Antibody Fv design against a Bacillus YolD-like family protein

The binder covers one face of a helix in a YolD-like family protein from Bacillus, along with a neighbouring strand and loop. The face is rich in glutamate at one end and gives way to alanine and tyrosine at the other. Every structure and binding effect described here is computed, and none is measured.

Target sequence: MLPEHVARLNPIIDEQQAEEFEAAIAYAMSVNKPLIFSIYESGVVNQLKGFTQYINYEKKMLHIKELSDDIHFVLLDDIVGVSYD

Starting Fv: VH: EVQLVESGGGLVQPGGSLRLSCAASGFDIGLLGIHWVRQSPGKGLEWVARIRYLLGTIRYADSVKGRFTISADTSKNTAYLQMNSLRAEDTAIYYCSRSSPPSPFGMAYWGQGTLVTVSS VL: DIQMTQSPILLSASVGDRVTITCRASQDISNYLAWYQQRTNGSPRLLIYSASTLQSGVPSRFSGSRSGTDFTLTISSLQPEDIADYYCQQSKSSLYTFGAGTKVEIK

Co-folded model of the target and the binder:
Amino acid sequence: MLPEHVARLNPIIDEQQAEEFEAAIAYAMSVNKPLIFSIYESGVVNQLKGFTQYINYEKKMLHIKELSDDIHFVLLDDIVGVSYD
Amino acid sequence: EVQLVESGGGLVQPGGSLRLSCAASGFDIGLLGIHWVRQSPGKGLEWVARIRYLLGTIRYADSVKGRFTISADTSKNTAYLQMNSLRAEDTAIYYCSRSSPPSPFGMAYWGQGTLVTVSS
Amino acid sequence: DIQMTQSPILLSASVGDRVTITCRASQDISNYLAWYQQRTNGSPRLLIYSASTLQSGVPSRFSGSRSGTDFTLTISSLQPEDIADYYCQQSKSSLYTFGAGTKVEIK
């Protein structure tokens, strides 16, 4: 068996949660709707509401545009929640 | 529109190898899980393997572990199933499929299938 | 591995009949169950996901339900185009498994 590759996921979420986040991101991008992201950085969880514009697969980084047009670069490994608005 | 097209099937002797391709259009295979599912005469459907490129996870059914390798090339938007040490029981139609967002669990998109025959 | 025991293997019914197909999971799978239809020479078609949620474009005569580890696909009024094989599939485990299938035919 090839090794399971979950080592890049943060330790707060399990594989099924990560799969649900992935599906929500894909869906929201396809219908051009925003998501509410919960992002863990430096011991703090903050929320970001925005549109995923692009995904850099090499860096595992999302480019998220807020309603204010500000663009955030968010590592997948920092995402601890995704919900629909 | 979402499409999946399998290719690479054919006749091969036991112990041989084949590489199947799943060419995707209408979505980015790097973002969503791509599955291989096979169906042999009289046996129904059997899930074989899955790759989730963004998450970096790969899973195999016990029946193919160590013999099959799933991979993806996001620049070509194509997934592959490298099948080695083929056995007669691997004879089947091989489908690639994709989940149906917003749920990651159901597989709503399927290719037409490609036939693999393992026979002397 | 989670085993899915599907019954019946063969179901013969008349047009207009209510038909019921059952899958039993070998352990709790919550609502992580999907139902597929496969017509002769066709690819599988998703009917139901999350045990009871109807996939877009699927006729409302199809429905799914769950009672513990028992899952049911119901066709409220069988139509000629519903002649097909039907499969359940669990996604609770990362190693997906299918039921053995049910062939539905018109008598």

Numbering is sequential along each chain and follows no antibody scheme. Binder residues are marked heavy or light, and all others belong to the target.

At the start, heavy R52 and R59 form salt bridges with target glutamates, while heavy D28, L31, Y53 and L54 gather around target Y57. CDR-H3 lies along the helix from target E19 to Y27, and the backbone of light K92 hydrogen bonds to target Q16. Each candidate is made from, and compared with, the best design so far, called the parent.

1. In silico, light S94A should not appreciably alter affinity for the target. This CDR-L3 serine only grazes target E15, and alanine does the same, which suggests that the hydroxyl contributes little. Contacts appear elsewhere, including a salt bridge from heavy R50 to target E19, without a clear benefit. The parent stays.

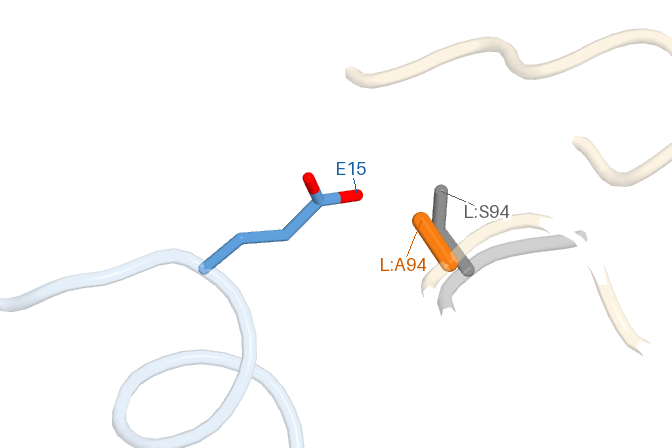
Light S94A beside target E15, with the old side chain in gray, the new one in orange and the target in blue. In every panel, a dashed line is a polar contact in that particular model; the discussion ignores those that don't recur across predictions.

2. The predicted effect of heavy G33D on binding is severely detrimental. The CDR-H1 glycine sits just within reach of target E22, and with aspartate there the Fv has no reliable placement. A likely reason is that the mutation adds both bulk and negative charge next to a carboxylate. Glycine is kept.

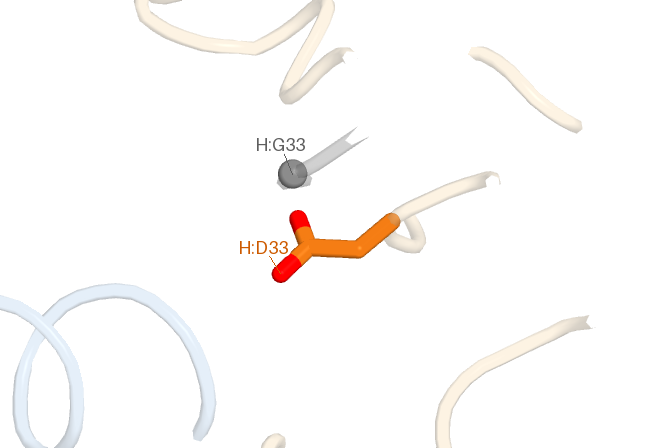
Heavy G33D, with no target residue near enough to be drawn.

3. It would seem that heavy R52K/R59Q leaves predicted affinity far lower. In the parent's CDR-H2, heavy R52 pairs with target E19 and E22, and heavy R59 with target E4 and E15. The lysine retains only E19, and the neutral glutamine merely brushes E15. The Fv shifts, and heavy D28 loses target Y57. Weaker charge pairing is a plausible cause, though the loss cannot be divided between the mutations. Neither is retained.

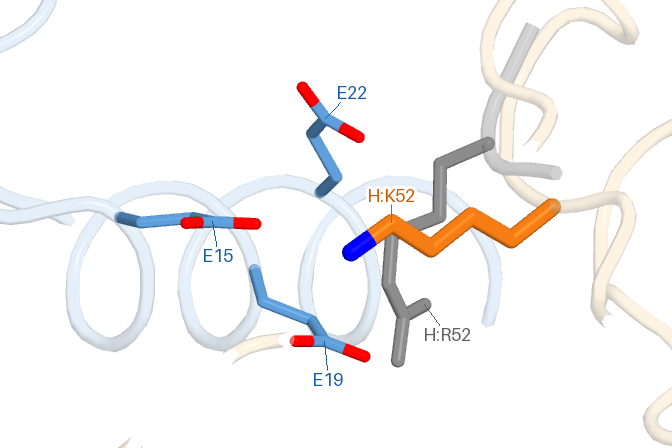
Heavy R52K with target E15, E19 and E22.

4. Following light K92Q, modelled binding is essentially unaltered. This CDR-L3 position keeps its backbone hydrogen bond to target Q16, and the glutamine side chain bonds to Q16 as well. Such a bond may do little more than replace one with water. The parent is unchanged.

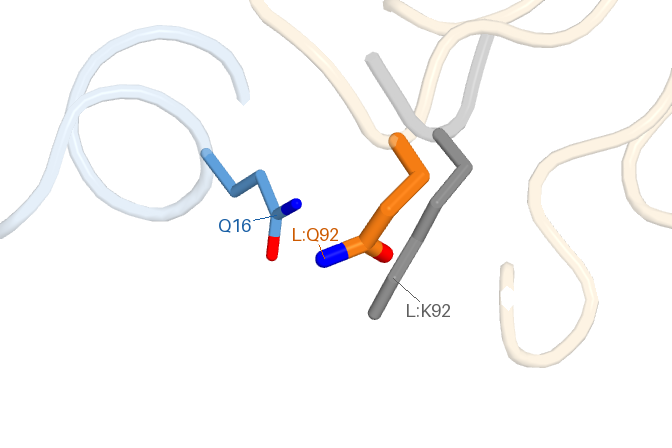
Light K92Q with target Q16.

5. Heavy R59K makes predicted binding much weaker. Lysine preserves the charge and the salt bridge to target E15, but loses the one to E4. The Fv moves, and heavy L31 gives up its contacts with target I55 and Y57. Charge alone appears insufficient here, perhaps because arginine's longer reach and broad guanidinium group help set the orientation. Arginine stays.

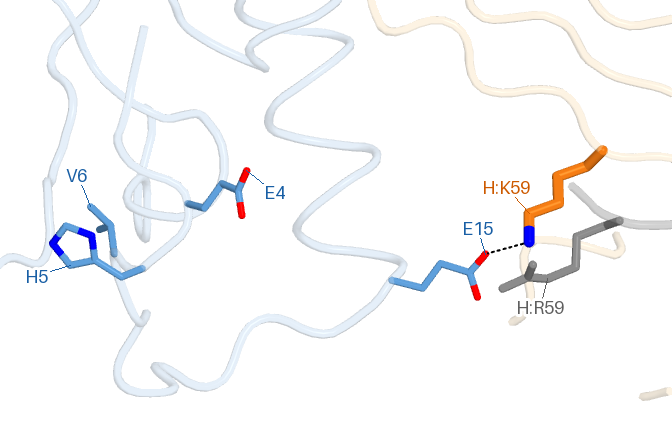
Heavy R59K with target E4, H5, V6 and E15.

6. Heavy D28V is worth a look, because it is predicted to impair binding severely. The CDR-H1 aspartate rests against target Y57 and hydrogen bonds to it, whereas the valine candidate yields no dependable complex. A valine side chain cannot accept that bond, so the polar contact may help locate this loop. The mutation is dropped.

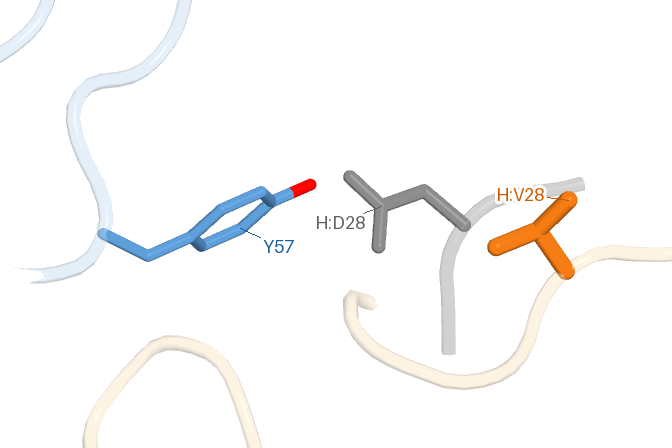
Heavy D28V with target Y57.

7. In silico, heavy T57M should leave affinity about where it is. Threonine in CDR-H2 skims target H5 and E15, and the longer methionine settles against E15. Nonpolar contact with a charged residue seems to offer little here, and the parent stands.

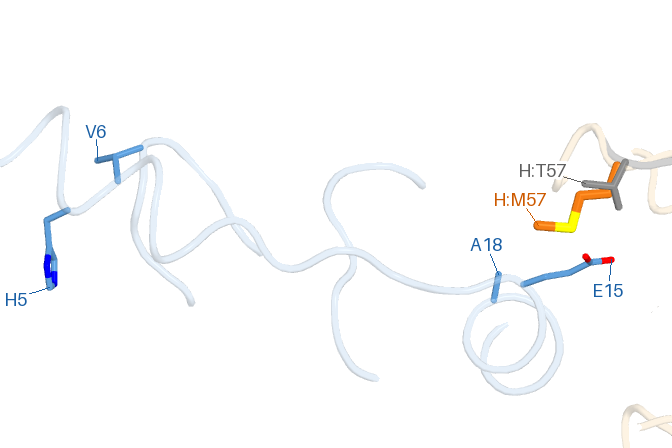
Heavy T57M with target H5, V6, E15 and A18.

8. The computed effect of heavy R50L on binding is roughly neutral. In the parent, this CDR-H2 arginine makes only glancing contact with target E15 and E19, and leucine makes no lasting contact. Merely being near the acidic patch apparently does not make an arginine important. The parent keeps heavy R50.

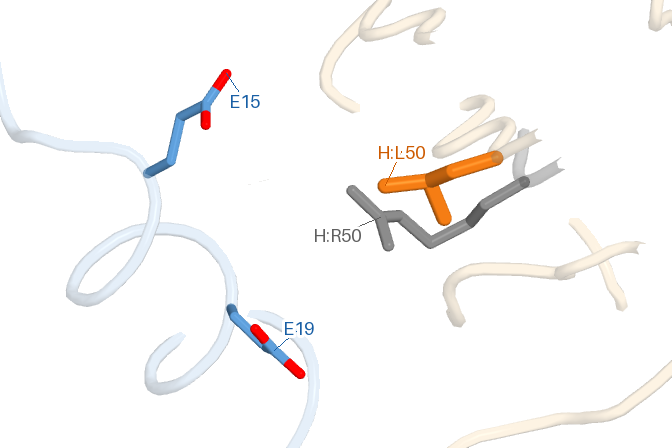
Heavy R50L with target E15 and E19.

9. Heavy R52D would seem to leave predicted affinity far lower. Arginine lies against target E19 and forms salt bridges with E19 and E22, while aspartate gives no trustworthy binding mode. Repulsion from those glutamates, together with the lost pairing, is the natural inference. The mutation is discarded.

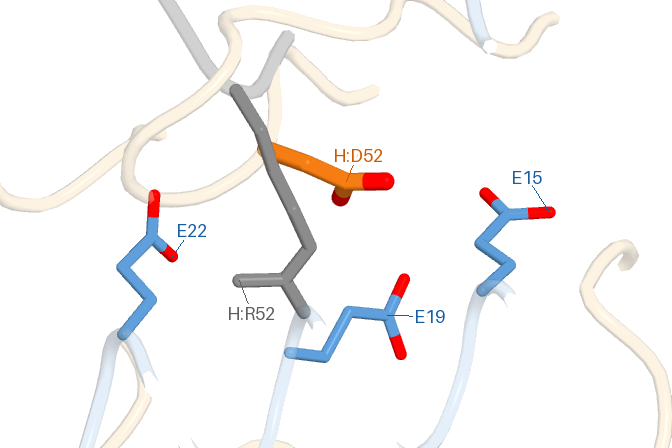
Heavy R52D laid onto the parent's pose, with target E15, E19 and E22.

10. Following heavy L31W, modelled binding is greatly reduced. The CDR-H1 leucine nestles against target A26 and I55, and its backbone hydrogen bonds to Y57. Tryptophan keeps that packing and reaches target M29, but the backbone bond goes, as does the contact of heavy L55 with target E19. With other contacts gained as well, these changes do not readily explain so large a loss. Leucine remains.

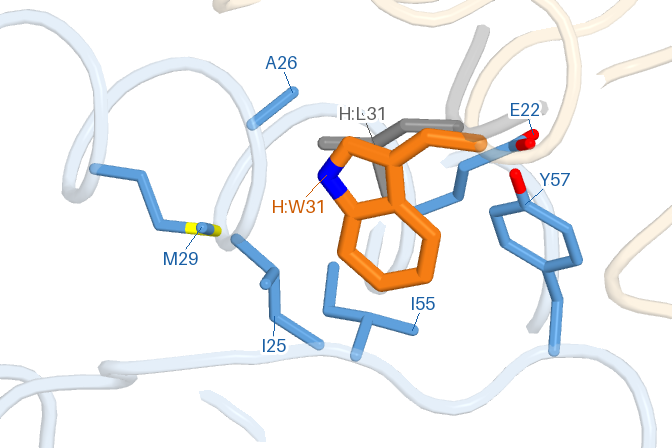
Heavy L31W with target E22, I25, A26, M29, I55 and Y57.

11. Heavy L54E/F105Y makes predicted binding much weaker. In the parent, heavy L54 in CDR-H2 sits against target Y57 and L76, and heavy F105 in CDR-H3 against target E20. The candidate cannot be placed with confidence. Putting a carboxylate on a hydrophobic patch is a plausible cost, but this pair does not separate the mutations' effects. The parent stays.

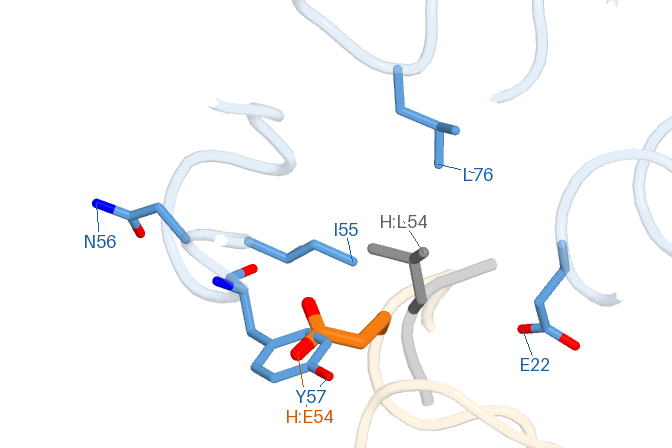
Heavy L54E laid onto the parent's pose, with target E22, I55, N56, Y57 and L76.

12. Light Y32R is worth a look, because it is predicted to improve binding. The CDR-L1 tyrosine hardly reaches target Q16 and E20, whereas arginine hydrogen bonds to Q16 and forms a salt bridge with E20. Heavy F105 and the backbone of light S91 also engage target Q16, and heavy L54 gains target I55. A long cationic side chain probably suits this spot because E20 previously lacks a charged partner. This candidate becomes the parent.

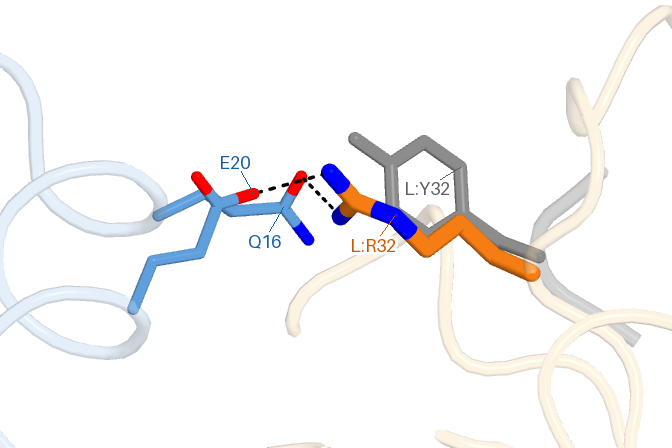
Light Y32R with target Q16 and E20.

13. In silico, heavy L32G/F105Y should raise affinity. Heavy position 32 in CDR-H1 trades leucine's packing against target A26 for a backbone hydrogen bond to E22. Heavy Y105 still lies against target E20 and now hydrogen bonds to it, though it leaves Q16. The backbone bond from heavy L31 to target Y57 is lost. Either new bond to a glutamate could contribute, and neither mutation is tested alone. Tyrosine's acceptance here does point to heavy L54E as the likelier problem in candidate 11. Both mutations join the parent.

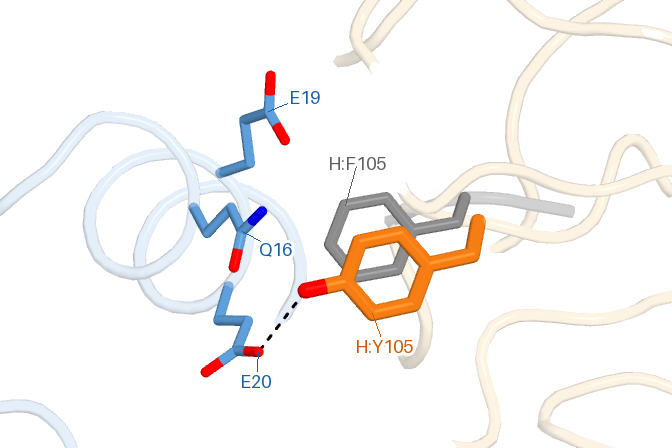
Heavy F105Y with target Q16, E19 and E20.

14. The predicted effect of heavy P101I on binding is favorable. The parent's CDR-H3 proline touches target A26 and Y27, and isoleucine extends that coverage to A23. Heavy L31 also regains its backbone bond to target Y57. The small alanines plausibly leave room on the helix that a branched hydrophobic side chain fills well. The mutation is carried forward.

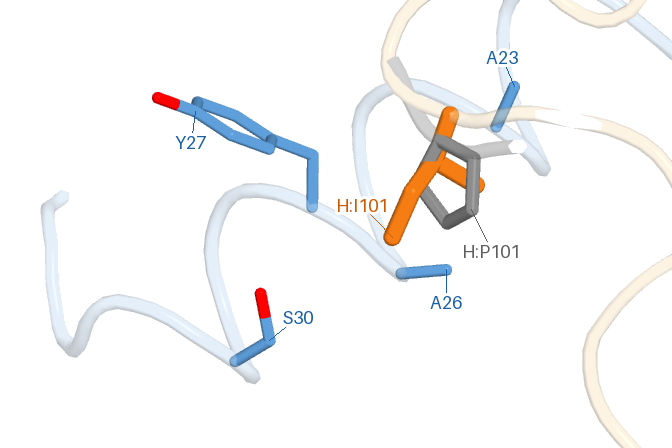
Heavy P101I with target A23, A26, Y27 and S30.

15. It would seem that heavy P102I leaves predicted affinity far lower. Isoleucine contacts target Y27 as proline does, but neighbouring heavy I101 loses target A23 and A26, and heavy L31 loses its bond to target Y57. This proline's rigid ring may hold CDR-H3 in the shape that presents its neighbour to the helix. Proline is retained.

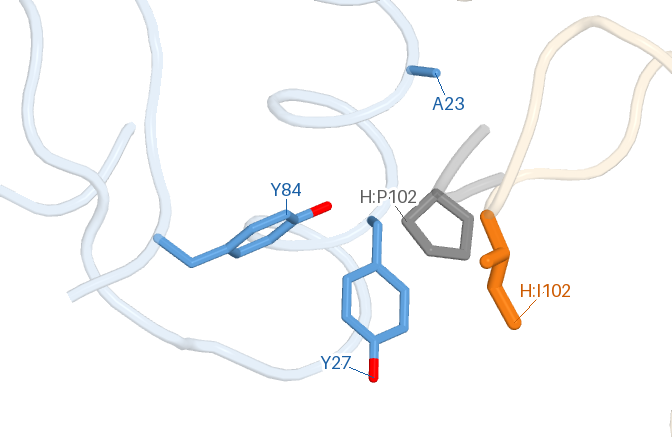
Heavy P102I with target A23, Y27 and Y84.

The best design is candidate 14, which carries heavy L32G/P101I/F105Y and light Y32R. It is predicted to bind far better than the starting Fv, and its interface is modelled with confidence.

Final Fv: VH: EVQLVESGGGLVQPGGSLRLSCAASGFDIGLGGIHWVRQSPGKGLEWVARIRYLLGTIRYADSVKGRFTISADTSKNTAYLQMNSLRAEDTAIYYCSRSSIPSPYGMAYWGQGTLVTVSS VL: DIQMTQSPILLSASVGDRVTITCRASQDISNRLAWYQQRTNGSPRLLIYSASTLQSGVPSRFSGSRSGTDFTLTISSLQPEDIADYYCQQSKSSLYTFGAGTKVEIK

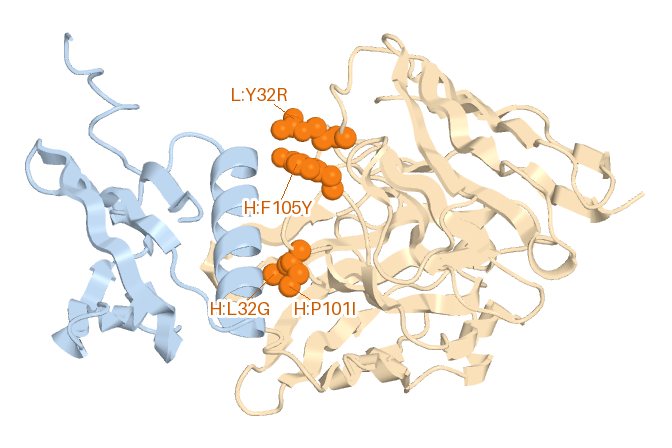
The final complex, with the target in pale blue, the binder in pale orange and side chains that differ from the start as orange spheres.

Along the acidic part of the helix, the predictions favor arginines that reach their partners directly: heavy R52 at target E19 and E22, heavy R59 at target E15, and light R32 at target Q16 and E20. The salt bridge to target E4 is absent from the final design, so it does not appear essential. Heavy G32 and Y105 are favored as a pair, supplying hydrogen bonds to target E22 and E20.

On the less polar surface, they favor medium-sized aliphatic side chains: heavy I101 over target A23, A26 and Y27, heavy L31 against target A26 and I55, and heavy L54 against target I55, Y57 and L76. They also favor keeping heavy D28 as a polar partner for target Y57, and proline at heavy 102.

The predictions argue against acidic residues at heavy 33, 52 and probably 54, lysine at heavy 59, and tryptophan at heavy 31. The substitutions tried at heavy 50 and 57 and light 92 and 94 are tolerated, but bring no clear predicted gain.